Nanobody design against a CHAP domain-containing protein

This site on a CHAP domain-containing protein from Candidatus Minimicrobia vallesae posed a mixed chemical problem. One loop presented a tryptophan and two tyrosines, large rings to be covered, interspersed with glycines that offered only backbone.

Target sequence: MLFGISTTTSASRSWLTASVGNRYAAGNCTWYAYERRLQLGRPIGSFWGNANTWATSARAAGFVVNNTPAPGAIFQTVWGGYGYGHVGIVERVDGGVVYVCDMNYAGYGIISSRIVPLAEAVLYNFIH

Starting nanobody: QVQLQESGGGLVQAGGSLRLSCAASGTTVSENTTGWYRQAPGKEREFVATINFDGITNYADSVKGRFTISRDNAKNTVYLQMNSLKPEDTAVYYCAVDLRDEPFHLYWGQGTQVTVSS

Predicted starting complex, target first:
């Protein structure tokens, strides 16, 4: 006799379950960026607002904010995000390309990757 | 086809004011995020301000308190009111729009020159 309910959900439960202190809405880009920064040992504030205000909030909290991508930095833009901006994490910069991992770009709660040409980095903010 | 037409640039003395306009066609400013970048000669393009569909504004630190972004939905136009202008505000000012359902696909205007003399 097998006791069983499907065990399908460890990754799904992982992204739906906030770390203590993560006050961003689960399934959103801000939630993912907070968790990823915590995983990287580079924690950030819990009250920075929607993604479009993160560069301002980060500067006020003493973080370095510039147009230069680096691994582990938060990619931040005031554009996209259904009008509320978007954030992700720079995982690699290589070959004239910035590799960003994010949530809620490909769909609600979906973790995915995209590239940003390095020449376009000046259009965006990077929070270190 | 999305098109943005900037106007209102010109020559102004330091301490003066200008209002830039960005008239949109092929999309509506009330439903999207519209904003301004600027580029001085020999420098990279720099963020200035945005206003989103919900009226939330963002400003570069260098312009906070001096510049105000606004929109007139009836005219489908976004404005940048620039007060207390400084020589370092001299640049070509570009309007940009991001359609809410096409993220990371900025549409750009042609630019309008602002020159601030000392």
């Amino acid at each position: 006799m097998l006791f069983g309910i499907s065990t399908t959900t460890s990754a799904s439960r992982s992204w739906l379950t906030a770390s203590v202190g993560n006050r961003y809405a689960a399934g959103n880009c801000t939630w993912y960026a907070y968790e990823r920064r915590l995983q990287l040992g580079r924690p950030i504030g819990s009250f920075w607002g929607n993604a479009n205000t993160w560069a301002t909030s980060a500067r006020a909290a003493g973080f370095v904010v510039n147009n230069t991508p680096a691994p582990g930095a938060i990619f931040q833009t005031v554009w996209g995000g259904y009008g509320y901006g978007h954030v992700g994490i720079v995982e690699r910069v290589d070959g004239g390309v910035v590799y960003v991992c994010d949530m809620n770009y490909a769909g609600y709660g979906i973790i995915s990757s995209r590239i940003v040409p390095l020449a376009e980095a000046v259009l965006y903010n990077f929070i270190h | 086809q999305v098109q943005l037409q900037e106007s209102g640039g010109g020559l102004v003395q330091a301490g003066g004011s200008l209002r830039l306009s960005c008239a949109a066609s092929g999309t509506t400013v009330s439903e999207n995020t519209t904003g301004w970048y600027r580029q001085a000669p020999g420098k990279e393009r720099e963020f200035v301000a945005t206003i989103n569909f919900d009226g939330i504004t963002n400003y570069a630190d260098s312009v906070k308190g001096r510049f105000t972004i606004s929109r007139d939905n009836a005219k489908n136009t976004v404005y940048l009111q620039m007060n207390s202008l400084k020589p370092e505000d001299t640049a070509v000012y570009y309007c940009a729009v991001d359609l809410r359902d096409e993220p990371f696909h900025l549409y750009w205007g042609q630019g309008t020159q602002v020159t601030v003399s000392s």

All structures and outcomes here were computed, so each verdict came from a modelled interface and none from an experiment. Numbering is sequential along each chain, not by an antibody scheme.

At the start, binder residues T33, Y37, T50, A96, D98 and L106 surrounded target W79. CDR2 lay against target G83 and Y84, and the framework reached target V122 and L123. Each mutant was made from, and compared with, the best design so far, the incumbent.

The first mutant, D54P/L106I, replaced a CDR2 aspartate that hydrogen-bonded to target Y84 and a CDR3 leucine resting on target W79. With both swaps in the sequence, predicted affinity was far lower. No reliable complex emerged. Proline cannot keep that hydrogen bond, but either swap could have been responsible.

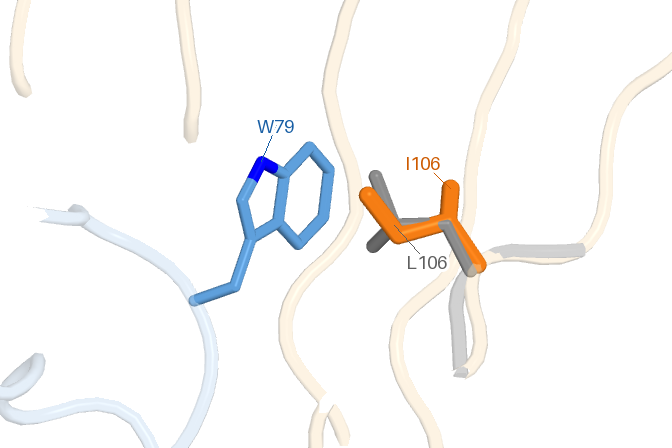
L106I beside target W79, with the old side chain gray, the new one orange and target residues blue. Throughout, dashed lines are the polar contacts of just the one model drawn; the description keeps to bonds found in a majority of the models.

T33I/T50L changed two threonines, in CDR1 and CDR2, that touched target W79, the second also touching V78. The computed consequence for complex formation was a large loss. The binder had no dependable placement, perhaps because the larger side chains crowded the tryptophan.

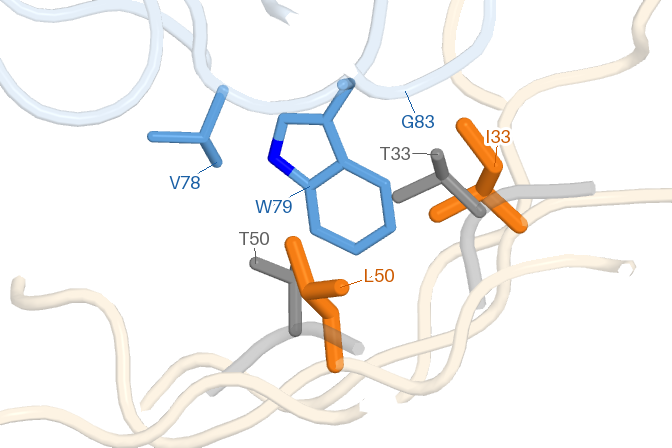
T33I/T50L with target V78, W79 and G83.

T34S/D101G altered a CDR1 threonine that grazed target W79 and a CDR3 aspartate with no lasting contact. Predicted affinity rose sharply, and this mutant became the incumbent. S34 still only grazed W79, while G101 brushed target G80, G81 and Y82. Binder E102 gained a hydrogen bond to target Y105 and binder F53 reached Y82, although other contacts lapsed, including the salt bridge from binder D61 to target R59. Glycine may have let CDR3 settle against the target loop, but neither swap was tested alone.

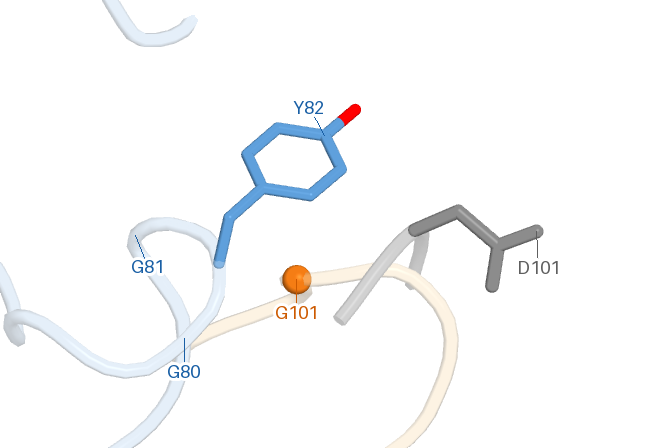
D101G near target G80, G81 and Y82, with the old binder laid onto the new pose.

T33M lengthened a CDR1 side chain that sat against target W79. The swap was predicted to leave the binder far less able to bind. It yielded no credible pose, suggesting that this position had little spare room.

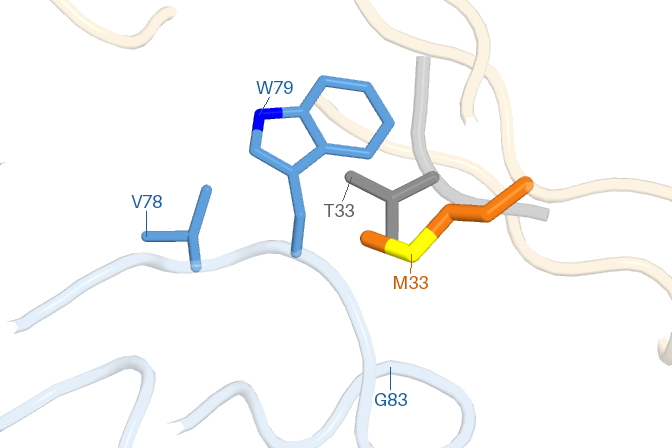
T33M with target V78, W79 and G83.

E102S/P103L replaced the CDR3 glutamate bonded to target Y105 and the proline lying against target G80, H86 and Y105. Judged against the incumbent, it greatly diminished modelled binding. The new contacts could not be placed. Losing the hydrogen bond, the proline's rigidity or both may have unsettled the loop.

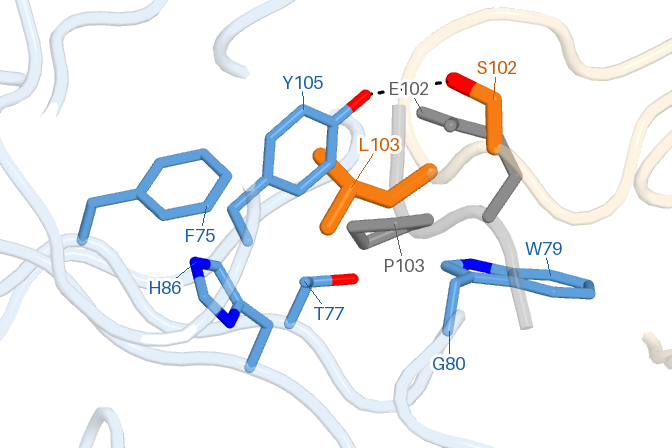
E102S/P103L with target F75, T77, W79, G80, H86 and Y105.

D98E/E102S paired the same serine swap with a longer acid at CDR3 position 98, where aspartate touched target W79 and hydrogen-bonded to the backbone of G80. It lost heavily on predicted binding. E98 kept both interactions, but S102 let go of target Y105, and binder P103 slipped from target G80 and H86. That pointed toward position 102, though the longer E98 could also have displaced the loop.

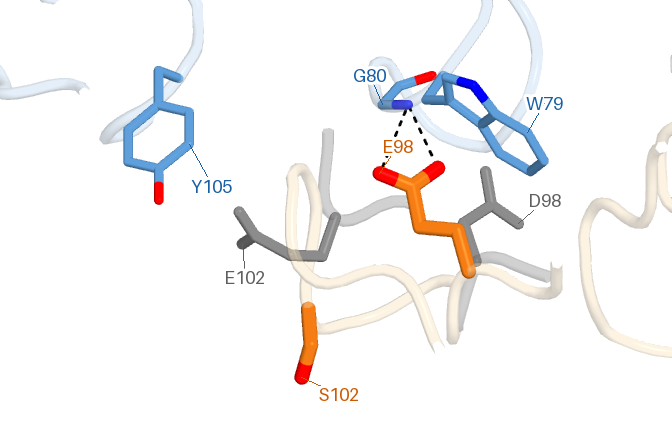
D98E/E102S with target W79, G80 and Y105.

A96Y/G101I enlarged two CDR3 residues, an alanine against target W79 and the glycine skimming target G80 to Y82. Once these were in place, expected affinity was much lower. No trustworthy arrangement was found, and added bulk at either position was a plausible cause.

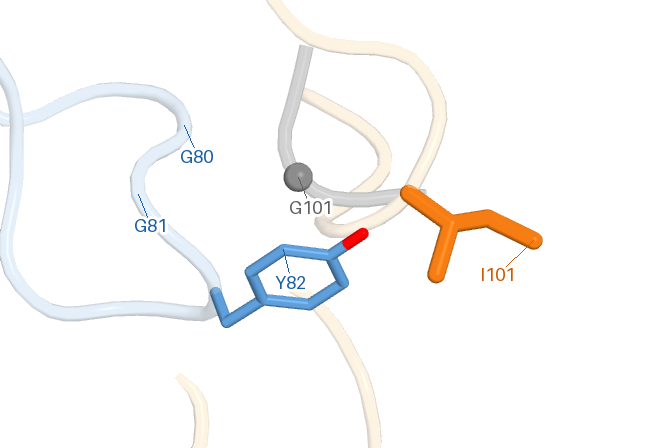
G101I near target G80, G81 and Y82, with the mutant laid onto the earlier pose.

T33D/S34W changed adjacent CDR1 residues, the first in firm contact with target W79 and the second at its fringe. The result was a large loss in modelled complex formation. The pose was unresolved. A charge beside the target's ring may have been costly, or the new tryptophan may have disturbed the nanobody's own packing.

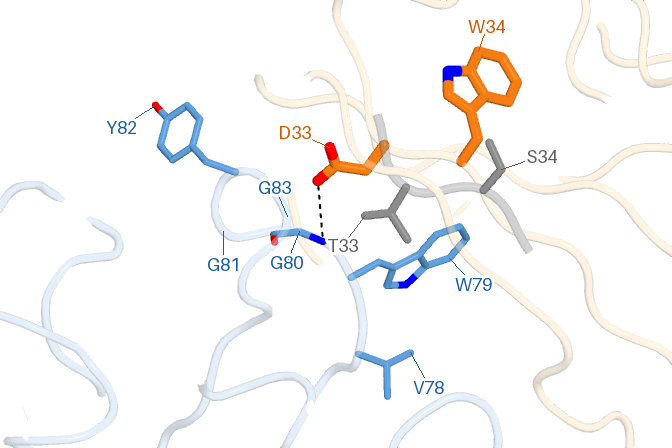
T33D/S34W with the target loop from V78 to G83.

F104L exchanged a CDR3 ring that contacted target F75, H86, Y105, R114 and V116. Predicted affinity fell relative to the incumbent. The leucine left that patch for target W79, and binder E102 lost its hydrogen bond to Y105. In this setting, the smaller side chain apparently let the loop shift.

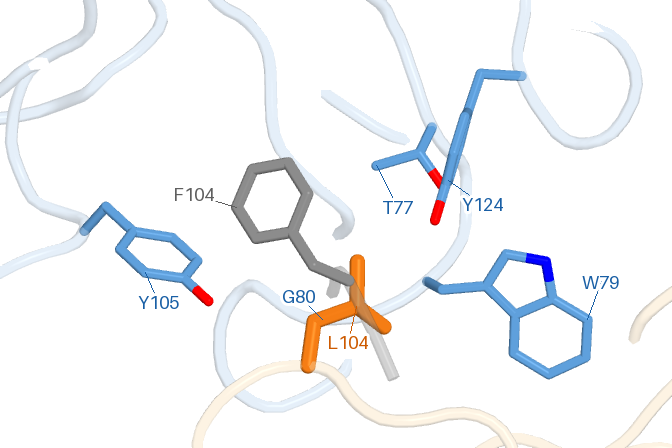
F104L with target T77, W79, G80, Y105 and Y124, the old binder laid onto the new pose.

F53L/D98L replaced the CDR2 ring spanning target Y82, G83 and Y84, along with the aspartate bonded to target G80. The pair was expected to leave the nanobody much less able to bind. No convincing complex formed in the model. A leucine side chain cannot make the aspartate's hydrogen bond, although removing the ring may also have mattered.

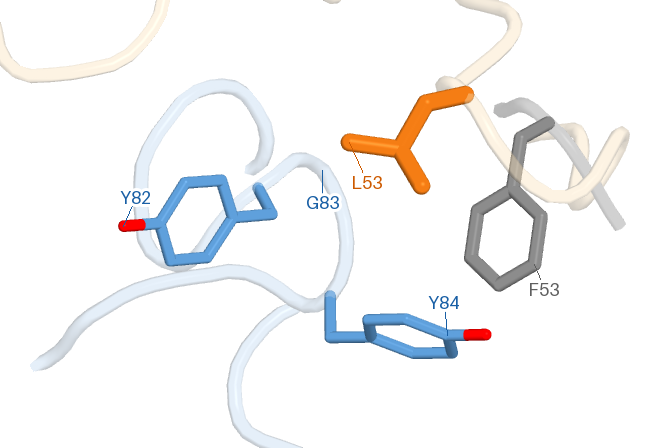
F53L with target Y82, G83 and Y84.

G101N added a polar side chain where glycine had lightly met target G80, G81 and Y82. Compared with the incumbent, it conferred far weaker predicted binding. N101 only brushed Y82. Binder R100 regained a hydrogen bond to that residue's backbone, but binder F53 left Y82 and binder E102 lost its bond to target Y105. The loop probably depended on glycine's small size or backbone freedom.

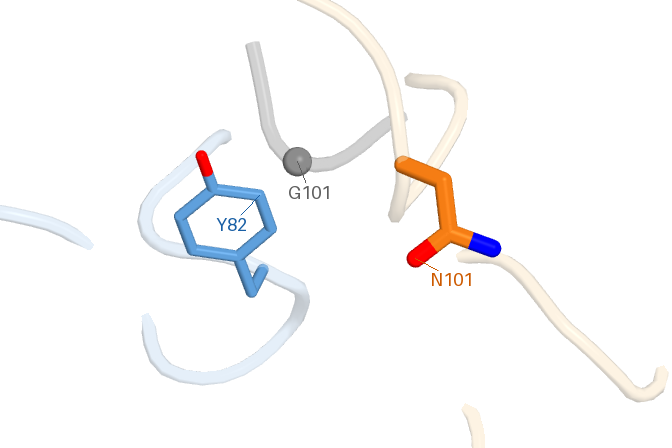
G101N beside target Y82, with the old binder laid onto the new pose.

G35E/D54E changed a CDR1 glycine at the edge of target W79 and the aspartate bonded to target Y84. It lost by a wide margin on computed binding. No reliable contacts were available to explain this, though a glutamate forced in near the tryptophan seemed a reasonable suspect.

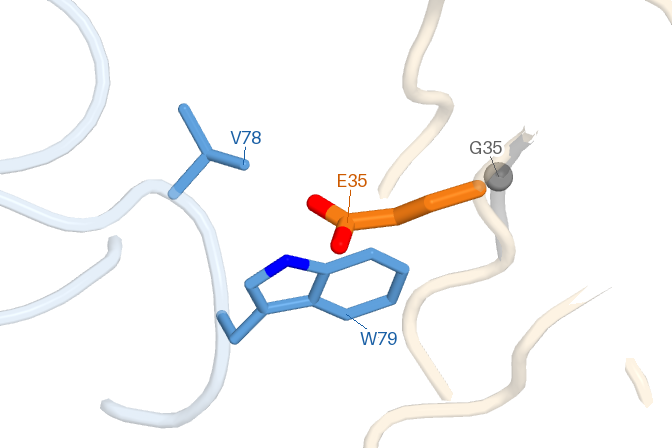
G35E near target V78 and W79, with the mutant laid onto the earlier pose.

T50S removed a methyl group from the CDR2 threonine touching target V78 and W79. With serine there, predicted affinity was higher, and the swap was carried forward. S50 touched only V78, binder N58 gained a hydrogen bond to the backbone of target N52, and the salt bridge to target R59 returned. The trimming may have allowed the binder to seat differently.

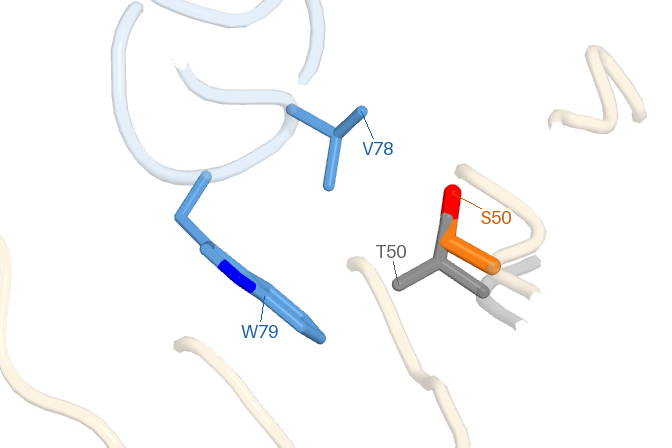
T50S with target V78 and W79.

N52T replaced the binder's own N52, in CDR2, which hydrogen-bonded to the backbone of target G83. The predicted effect on complex formation was a large loss. Threonine scarcely reached target N52 and G83, and was probably too short to make the bond.

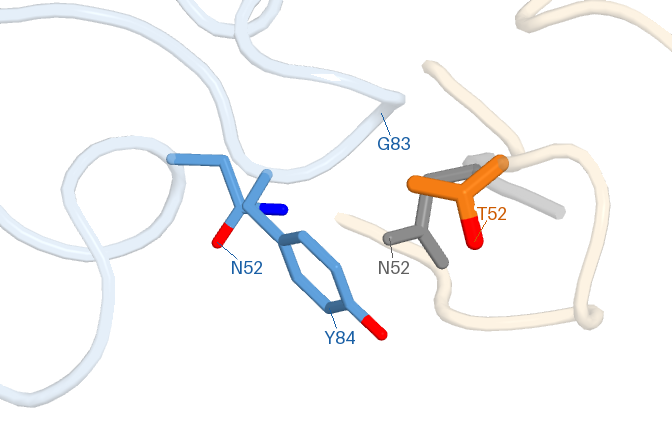
Binder swap N52T with target N52, G83 and Y84.

N58H/F104L changed the CDR2 asparagine that contacted target N52 and V78, and the phenylalanine that by then lay against target W79 and Y124. Modelled affinity rose, making this the incumbent. H58 kept the backbone hydrogen bond and the V78 contact while adding packing against target N52 and T53. L104 settled among target F75, R114, V116 and Y124. The histidine's broader contact may have helped, but F104L had been tried alone only before T50S, so credit could not be assigned.

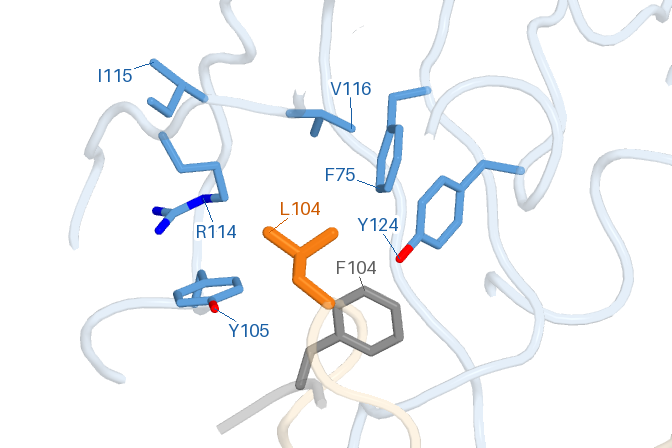
F104L with target F75, Y105, R114, I115, V116 and Y124, the old binder laid onto the new pose.

G101F/P103W put aromatic rings in place of the CDR3 glycine near target G80 to Y82 and the proline that touched target W79, G80, H86 and Y105, its backbone bonded to Y124. The mutant was predicted to be less able to bind. F101 lay against Y82 and W103 against G80, G81, H86 and Y105, but position 103 lost W79 and Y124. The new packing apparently did not make up for those contacts or for a change in loop shape.

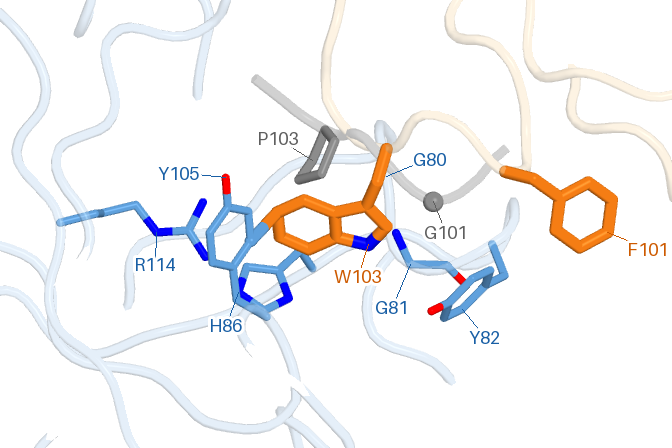
G101F/P103W with target G80, G81, Y82, H86, Y105 and R114, the old binder laid onto the new pose.

The best design overall was T34S/T50S/N58H/D101G/F104L, with a confidently modelled interface and far better predicted binding than the start.

Final sequence: QVQLQESGGGLVQAGGSLRLSCAASGTTVSENTSGWYRQAPGKEREFVASINFDGITHYADSVKGRFTISRDNAKNTVYLQMNSLKPEDTAVYYCAVDLRGEPLHLYWGQGTQVTVSS

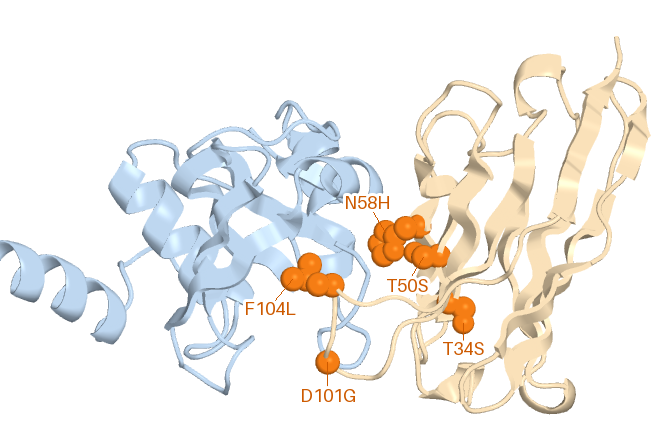
The whole final complex, with the target pale blue, the binder pale orange and side chains that differ from the start as orange spheres.

The predictions favored a close enclosure of target W79 by binder T33, Y37, A96, D98, P103 and L106, with a small serine nearby at 50. They favored polar side chains of suitable reach: binder N52, H58 and D98 bonded to the target backbone at G83, N52 and G80 respectively, and binder E102 to target Y105. The preferred design also had an aromatic ring at 53 against target Y84, glycine at 101 and a hydrophobic residue at 104, where leucine's merit depended on the accompanying swaps. The clearest things to avoid, from single swaps, were methionine at 33, threonine at 52 and asparagine at 101. Paired swaps argued less directly against adding bulk or charge around target W79 and against replacing binder D54, D98, E102 or P103.